Q: How does the starting minibinder sit on its target, a DUF1851 domain-containing protein from Gammaproteobacteria?

Target: MKKLLITLICMVSISNSANAYEIFKPIDTKETISCWASSFPNYTEIIGYSSLGHIFMKSPSDNAYAVLHPFKKGAKSYGVFENTAQFEKQILQEESFQTFVLNLDHVEQIGKHLGPLKEEEIYIPHPYPFLGGDESIDSYSKGNVWVMLEIVGQFYDVCS

Starting binder: MLTREQVAEALKDAGVEEVADFLPLDNPNGEVAFIAEDGTVRRYRFSYDEETDELTVRDITDEE

Folding the sequences together gives this model.
């Protein structure tokens, strides 16, 4: 077994996550997406986001993890995990989540059309789905994730 | 095997049709919190029984 082959295998795994989602050290939910914080009061930390603007939230009191769906006015709880790495391994990397939430095939096509995302960028459909948008590949642009969350929050009137 | 039609029917039976497209098929069990039009947060528990192929939905907003 050659050491070079082991190195190449490790490098391939890194590239597969670059355009699907970002994970980072926890930041404060209320300071980051204030419009949404009162609706999900236990999820005081944000630990990442998807390239389509799903927000990965954590409840530090019991290590529960949830995913906020801004275009659907809701969040789904995935339960308790030992840490964010286990949440990532067991949920974010799971095939059904990648198919039905991350929508990897769709995101791949958007990325071919628009190119890769920079830090804090997501793909944003226009018009938003709740305003009648069809989420076609050519309906997307790149934009800031936190700005999008604020704009959608204002549309839903949840910022108070 | 859970389908979108089964989800829609269970939500309709529970009187919560507005979240029919929200519950992704990635995990047919779990909890969803939905912000209603009046700004209140409603919570729902989804339970899928693979043996009977039945999905149940309960409003658990007032449960702990």
């Amino acid at each position: 077994m050659k050491k070079l082959l082991i190195t190449l295998i490790c490098m391939v795994s890194i590239s597969n996550s670059a355009n699907a989602y970002e994970i980072f050290k926890p930041i404060d939910t209320k300071e980051t997406i204030s419009c949404w914080a009162s609706s999900f009061p236990n999820y005081t930390e944000i630990i990442g986001y998807s390239s389509l603007g799903h927000i990965f939230m954590k409840s530090p009191s019991d290590n529960a993890y949830a995913v906020l769906h801004p275009f659907k006015k809701g969040a789904k709880s995935y339960g308790v995990f030992e840490n964010t790495a286990q949440f990532e391994k067991q949920i974010l990397q799971e095939e059904s989540f990648q198919t039905f939430v991350l929508n990897l095939d769709h995101v791949e096509q958007i990325g071919k059309h628009l190119g890769p995302l920079k830090e804090e960028e997501i793909y944003i459909p226009h018009p938003y789905p709740f305003l009648g948008g069809d989420e076609s590949i050519d309906s997307y642009s790149k934009g800031n994730v936190w700005v999008m969350l604020e704009i959608v929050g204002q549309f839903y009137d949840v910022c108070s | 095997m859970l389908t979108r039609e089964q989800v829609a029917e269970a939500l309709k039976d529970a009187g919560v049709e507005e979240v029919a497209d929200f519950l992704p098929l990635d995990n047919p069990n779990g909890e969803v919190a939905f912000i209603a039009e009046d700004g209140t947060v409603r919570r729902y528990r989804f339970s899928y029984d693979e043996e009977t192929d039945e999905l149940t939905v309960r409003d658990i907003t007032d449960e702990e």

A: Its first strand pairs with the target's K73–S77 strand, placing binder I35 against target W36, S39, F40 and V158. Its second helix and following loop cover target H69, F97 and F100. All structures and outcomes here are computed, with no binder ever made or measured.

Q: What does D26N+G30D+E31V+A33Q do in the first round?

A: The calculation disfavors it. Originally, binder D26 hydrogen-bonds to target Y78 and S96, while E31 and A33 pair with the target strand. The variant has no reliable placement, so the loss cannot be traced to one substitution.

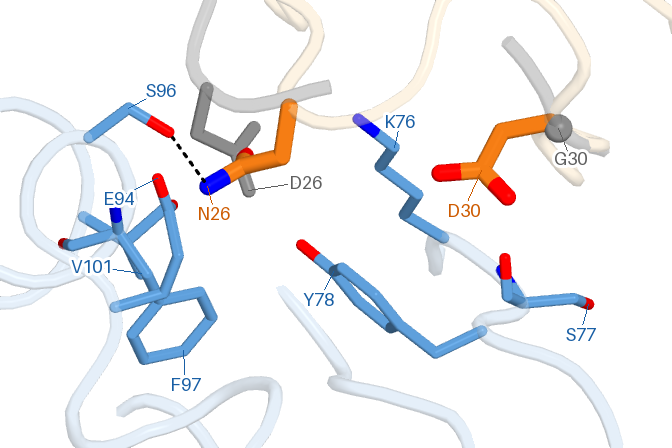
D26N and G30D near target S77, Y78 and S96, with old side chains gray, new ones orange and target residues blue. The close-ups each come from a single predicted structure, whose polar contacts are dashed; the text goes by what most predictions agree on, which may be fewer bonds.

Q: And N27D+A33S+F34Y?

A: This ranks higher and becomes the current lead. Binder D27 keeps its backbone hydrogen bond to target K76 and now also rests against that lysine, whose positive charge may suit aspartate. S33 and Y34 preserve contacts with target F40 and K73, respectively.

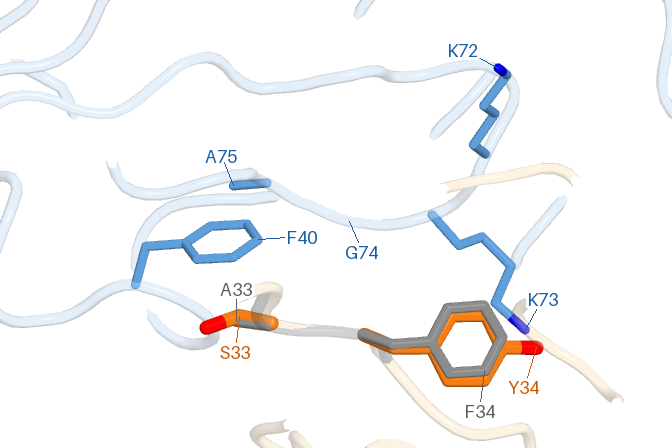
A33S and F34Y beside target F40, K73 and A75.

Q: What about F22Y+N29P+E31P?

A: Predicted binding is sharply reduced. Binder F22 lies across target H69, K72, G74 and A75, whereas tyrosine retains only K72. Strand pairing survives at P31, but binder D26 loses its bond to target Y78.

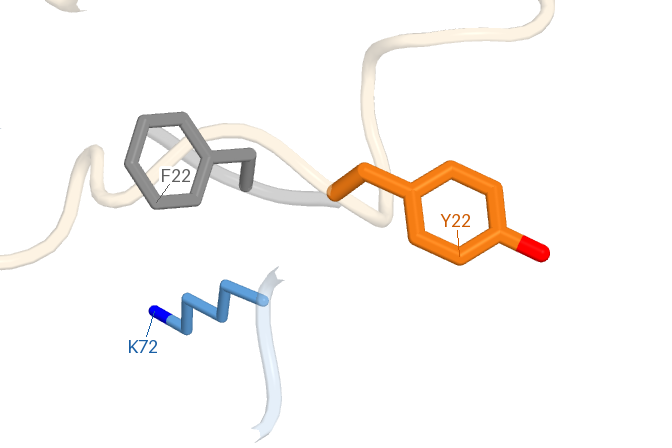
F22Y near target K72, with the old binder overlaid on the new pose.

Q: How does E18P+V19S+F22V+L23M fare?

A: It comes out ahead in the prediction and is carried forward. Binder M23 takes over F22's patch, where L23 had no lasting contact, and adds a backbone hydrogen bond to target K76. V22 meets target F100, while positions 18 and 19 stay off the interface. Flexible methionine plausibly fits this patch well, though no substitution is isolated.

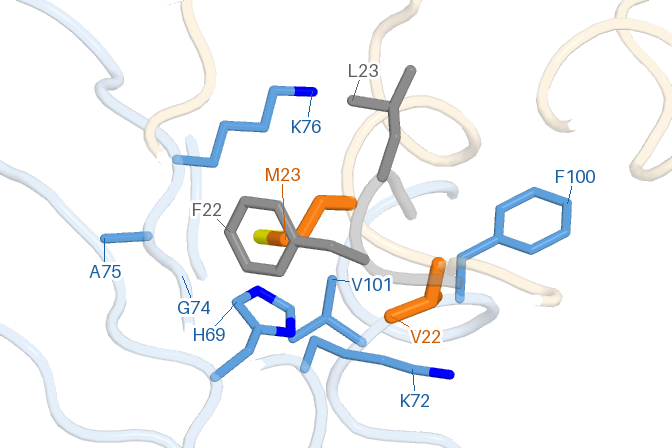
F22V and L23M near target H69, K76 and F100, with the old binder overlaid on the new pose.

Q: What happens with A20V+P24L?

A: The calculation favors it, making it the current lead. Binder position 20 loses a backbone bond to target K72, and position 24 still only grazes target K76. The gain may be indirect: binder N29 now bonds to K76, S33 regains target F40, and V22 moves from target F100 to K72.

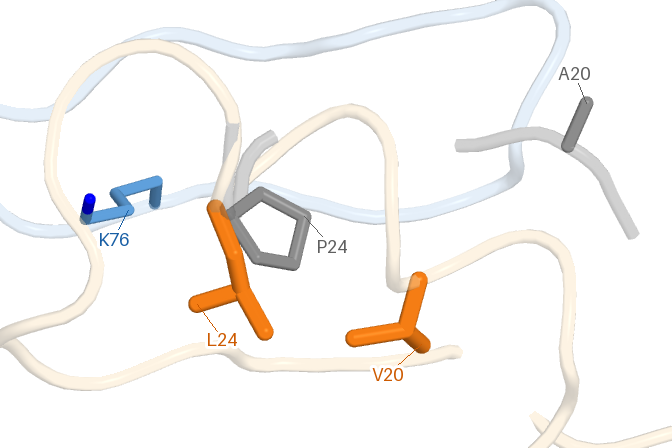
P24L and A20V, shown with target K76.

Q: And L24R+D26N+E31D?

A: It ranks far lower. Binder R24 gains a salt bridge to target E94, but N26 keeps only S96 from aspartate's contacts with target Y78, S96, F97 and V101. D31 still pairs with target S77. The new charge pair seemingly cannot offset the loosened loop.

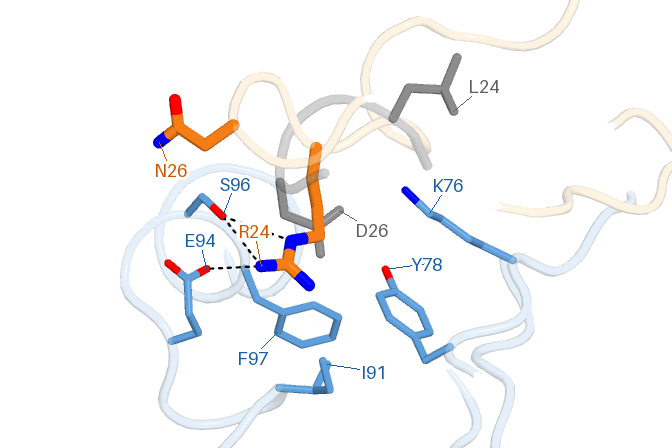
D26N and L24R near target Y78, E94 and S96, with the old binder overlaid on the new pose.

Q: What comes of L25P+D27Y+N29Q+E37L?

A: It falls far behind in the prediction. The binder shifts, and L37 reaches target W36, F40 and Y156, a hydrophobic surface suited to leucine. Meanwhile, position 25 leaves target F100, and positions 27 and 29 lose their bonds to target K76.

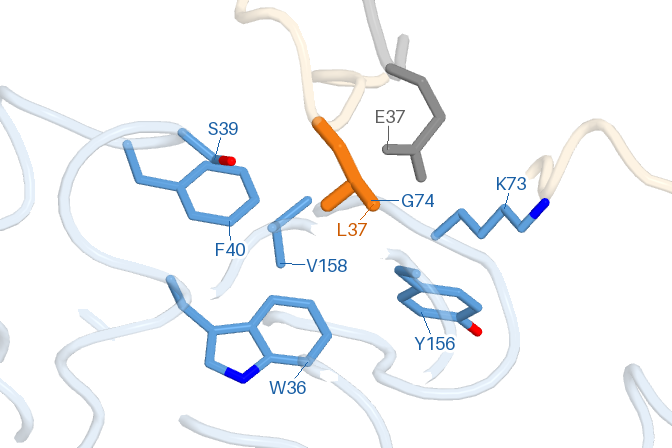
E37L near target W36, F40 and Y156, with the old binder overlaid on the new pose.

Q: How about V22D+M23N+V32Q?

A: The calculation strongly disfavors it. Binder N23 hydrogen-bonds to target H69 and Y78 but gives up methionine's cover of G74 and A75. Q32 stays against target K76. D22 puts a charge against hydrophobic target F100, and D26 approaches the similarly charged target E94, both probably costly.

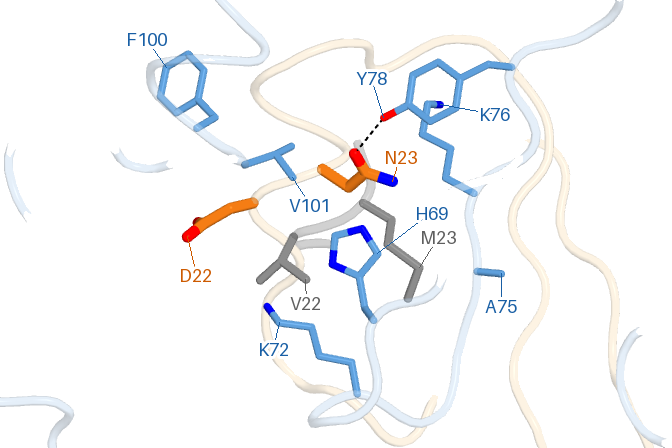
M23N and V22D near target H69, Y78 and F100.

Q: What does M23Q+D26Y+D27E+E37I give?

A: Predicted binding is greatly reduced. In a shifted pose, binder Q23 abandons methionine's patch for target F100, and bulky Y26 loses aspartate's hydrogen bonds. E27 forms a salt bridge with target K76 and I37 reaches target W36 and F40, apparently too little compensation.

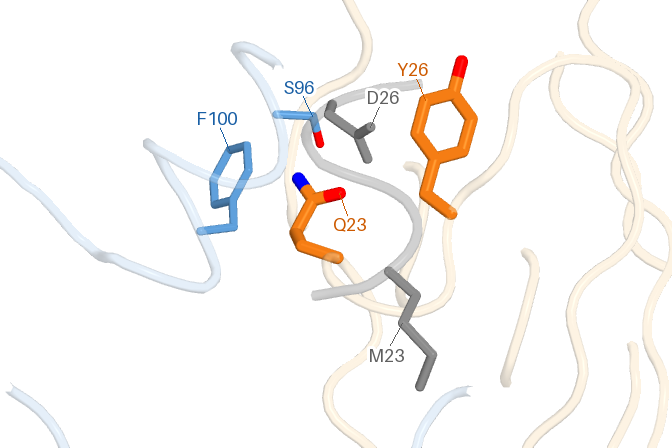
D26Y and M23Q near target S96 and F100, with the old binder overlaid on the new pose.

Q: And S19Y+V22I+V41L?

A: This ranks much lower. Binder Y19 and I22 both touch target K72, but position 41 loosens from target S39, and I35 loses target W36 and F40. The larger side chains may push the binder off this aromatic surface.

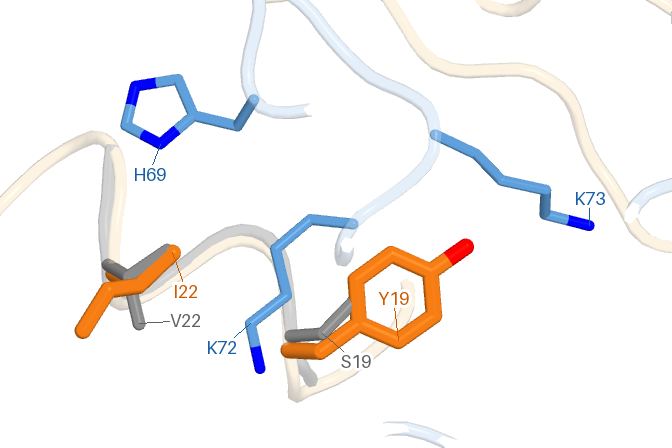
V22I and S19Y beside target H69, K72 and K73.

Q: Where does M23L+N29D+S33I land?

A: Behind the current lead in the prediction. Binder L23 keeps target H69 and G74 but loses A75 and K76, perhaps because leucine lacks methionine's reach. D29 retains its backbone bond to target K76, and I33 adds target Y43 alongside F40.

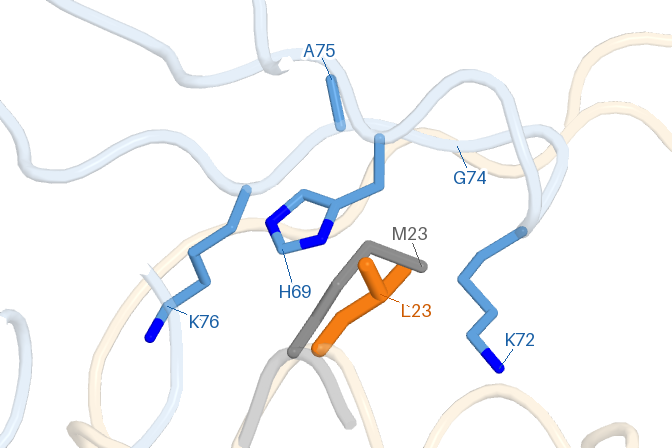
M23L beside target H69, G74, A75 and K76.

Q: What about M23Q+E31R+Y34F+E37Q?

A: It is heavily disfavored by the calculation. In the current lead, binder M23, E31 and Y34 all meet the target strand, but this variant finds no dependable pose. Polar glutamine may suit methionine's patch poorly, though no contacts are available to confirm that.

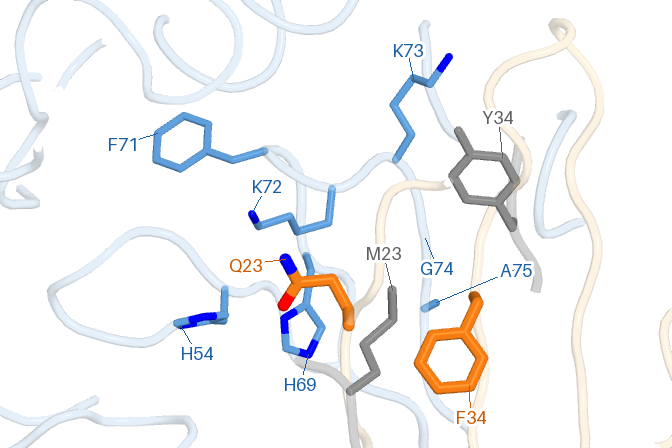
M23Q and Y34F near target H69, K73 and G74, with the variant overlaid on the earlier pose.

Q: And Q6K+T40S?

A: Predicted binding is essentially unchanged, and the current lead stays. These binder positions, in the first helix and second strand, make no lasting target contact before or after.

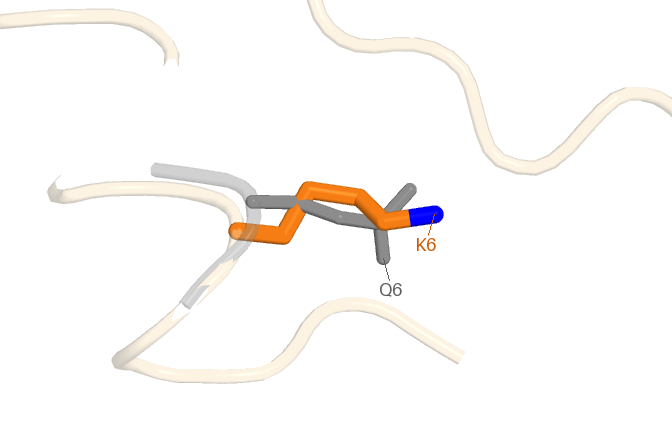
Q6K, with no target residue close enough to draw.

Q: How does D26I+E31I+E37Q do?

A: It ranks far lower, and its placement is uncertain. Isoleucine cannot supply the side-chain hydrogen bonding available to binder D26 beside target Y78, a possible cause, although positions 31 and 37 change too.

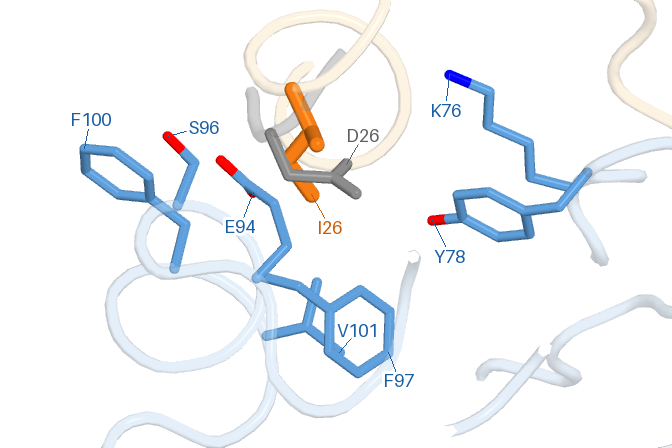
D26I near target Y78, S96 and F97.

Q: What follows from Y34L+I35W+A36E?

A: Predicted binding is reduced. Binder W35 keeps isoleucine's neighbors, adds target L68 and hydrogen-bonds to target S39, while E36 gains a backbone bond to target K73. However, L34 only brushes K73, where tyrosine lay against it, and binder M23 loses target A75. The bulkier ring may disturb the fit along the strand.

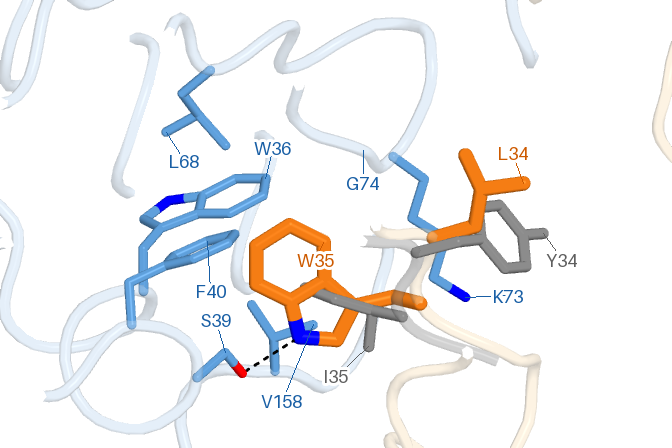
I35W and Y34L near target W36, S39, F40 and K73.

Q: And V22Y+V32Y+E37D?

A: It comes out far behind in the prediction. Binder Y22 stays on target K72, Y32 adds target A75, and D37 forms a salt bridge with target K73. Binder M23 loses target G74 and N29 its bond to target K76, but these changes hardly explain so large a drop.

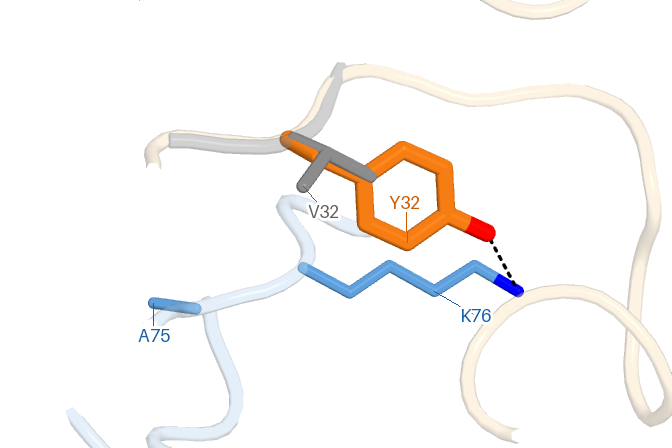
V32Y beside target A75 and K76.

Q: What about L2I+E17A+V22P+S33A?

A: The calculation strongly disfavors it, for reasons the contacts do not reveal. Binder positions 2 and 17 remain off the interface, P22 keeps target K72, and A33 keeps target F40 and A75. Proline might strain the second helix.

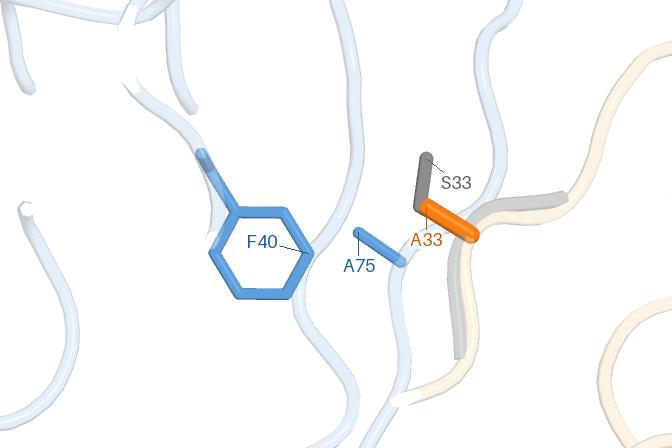
S33A beside target F40 and A75.

Q: Which design is best overall?

A: The one from round five, combining N27D+A33S+F34Y, E18P+V19S+F22V+L23M and A20V+P24L. It ranks far above the start, with a confidently predicted interface.

Final binder: MLTREQVAEALKDAGVEPSVDVMLLDDPNGEVSYIAEDGTVRRYRFSYDEETDELTVRDITDEE

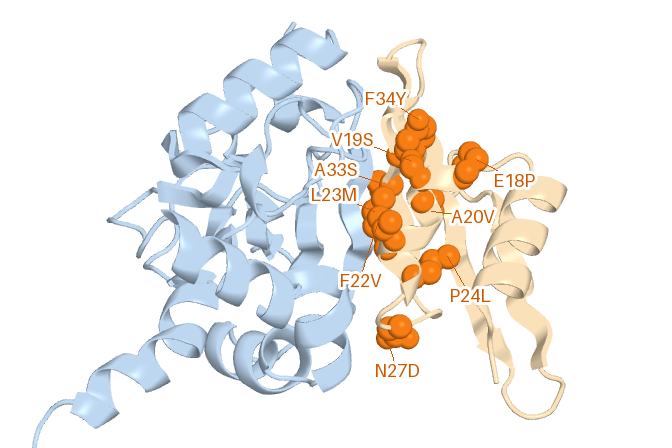
The final complex, with the target pale blue, the binder pale orange and side chains that differ from the start as orange spheres.

Q: What does this target want from a binder?

A: The predictions favor a strand, binder positions 31–35, paired with the target's K73–S77 backbone. Along it, they favor a small residue at 33 beside target F40, an aromatic at 34 against target K73, and isoleucine at 35 against target W36, F40 and V158.

In the helix, they favor compact valine at 22, flexible methionine at 23 across target H69 and G74–K76, and leucine at 25 on target F100. In the loop, they favor aspartate at 26, bonded to target Y78 and S96, with the backbone at 27 and 29 holding target K76.

Because substitutions come in groups, these preferences are inferred. The predictions argue against replacing binder D26, putting polar residues at 23, adding bulk or proline at 22, and trading established contacts for new salt bridges or a hydrophobic residue at 37.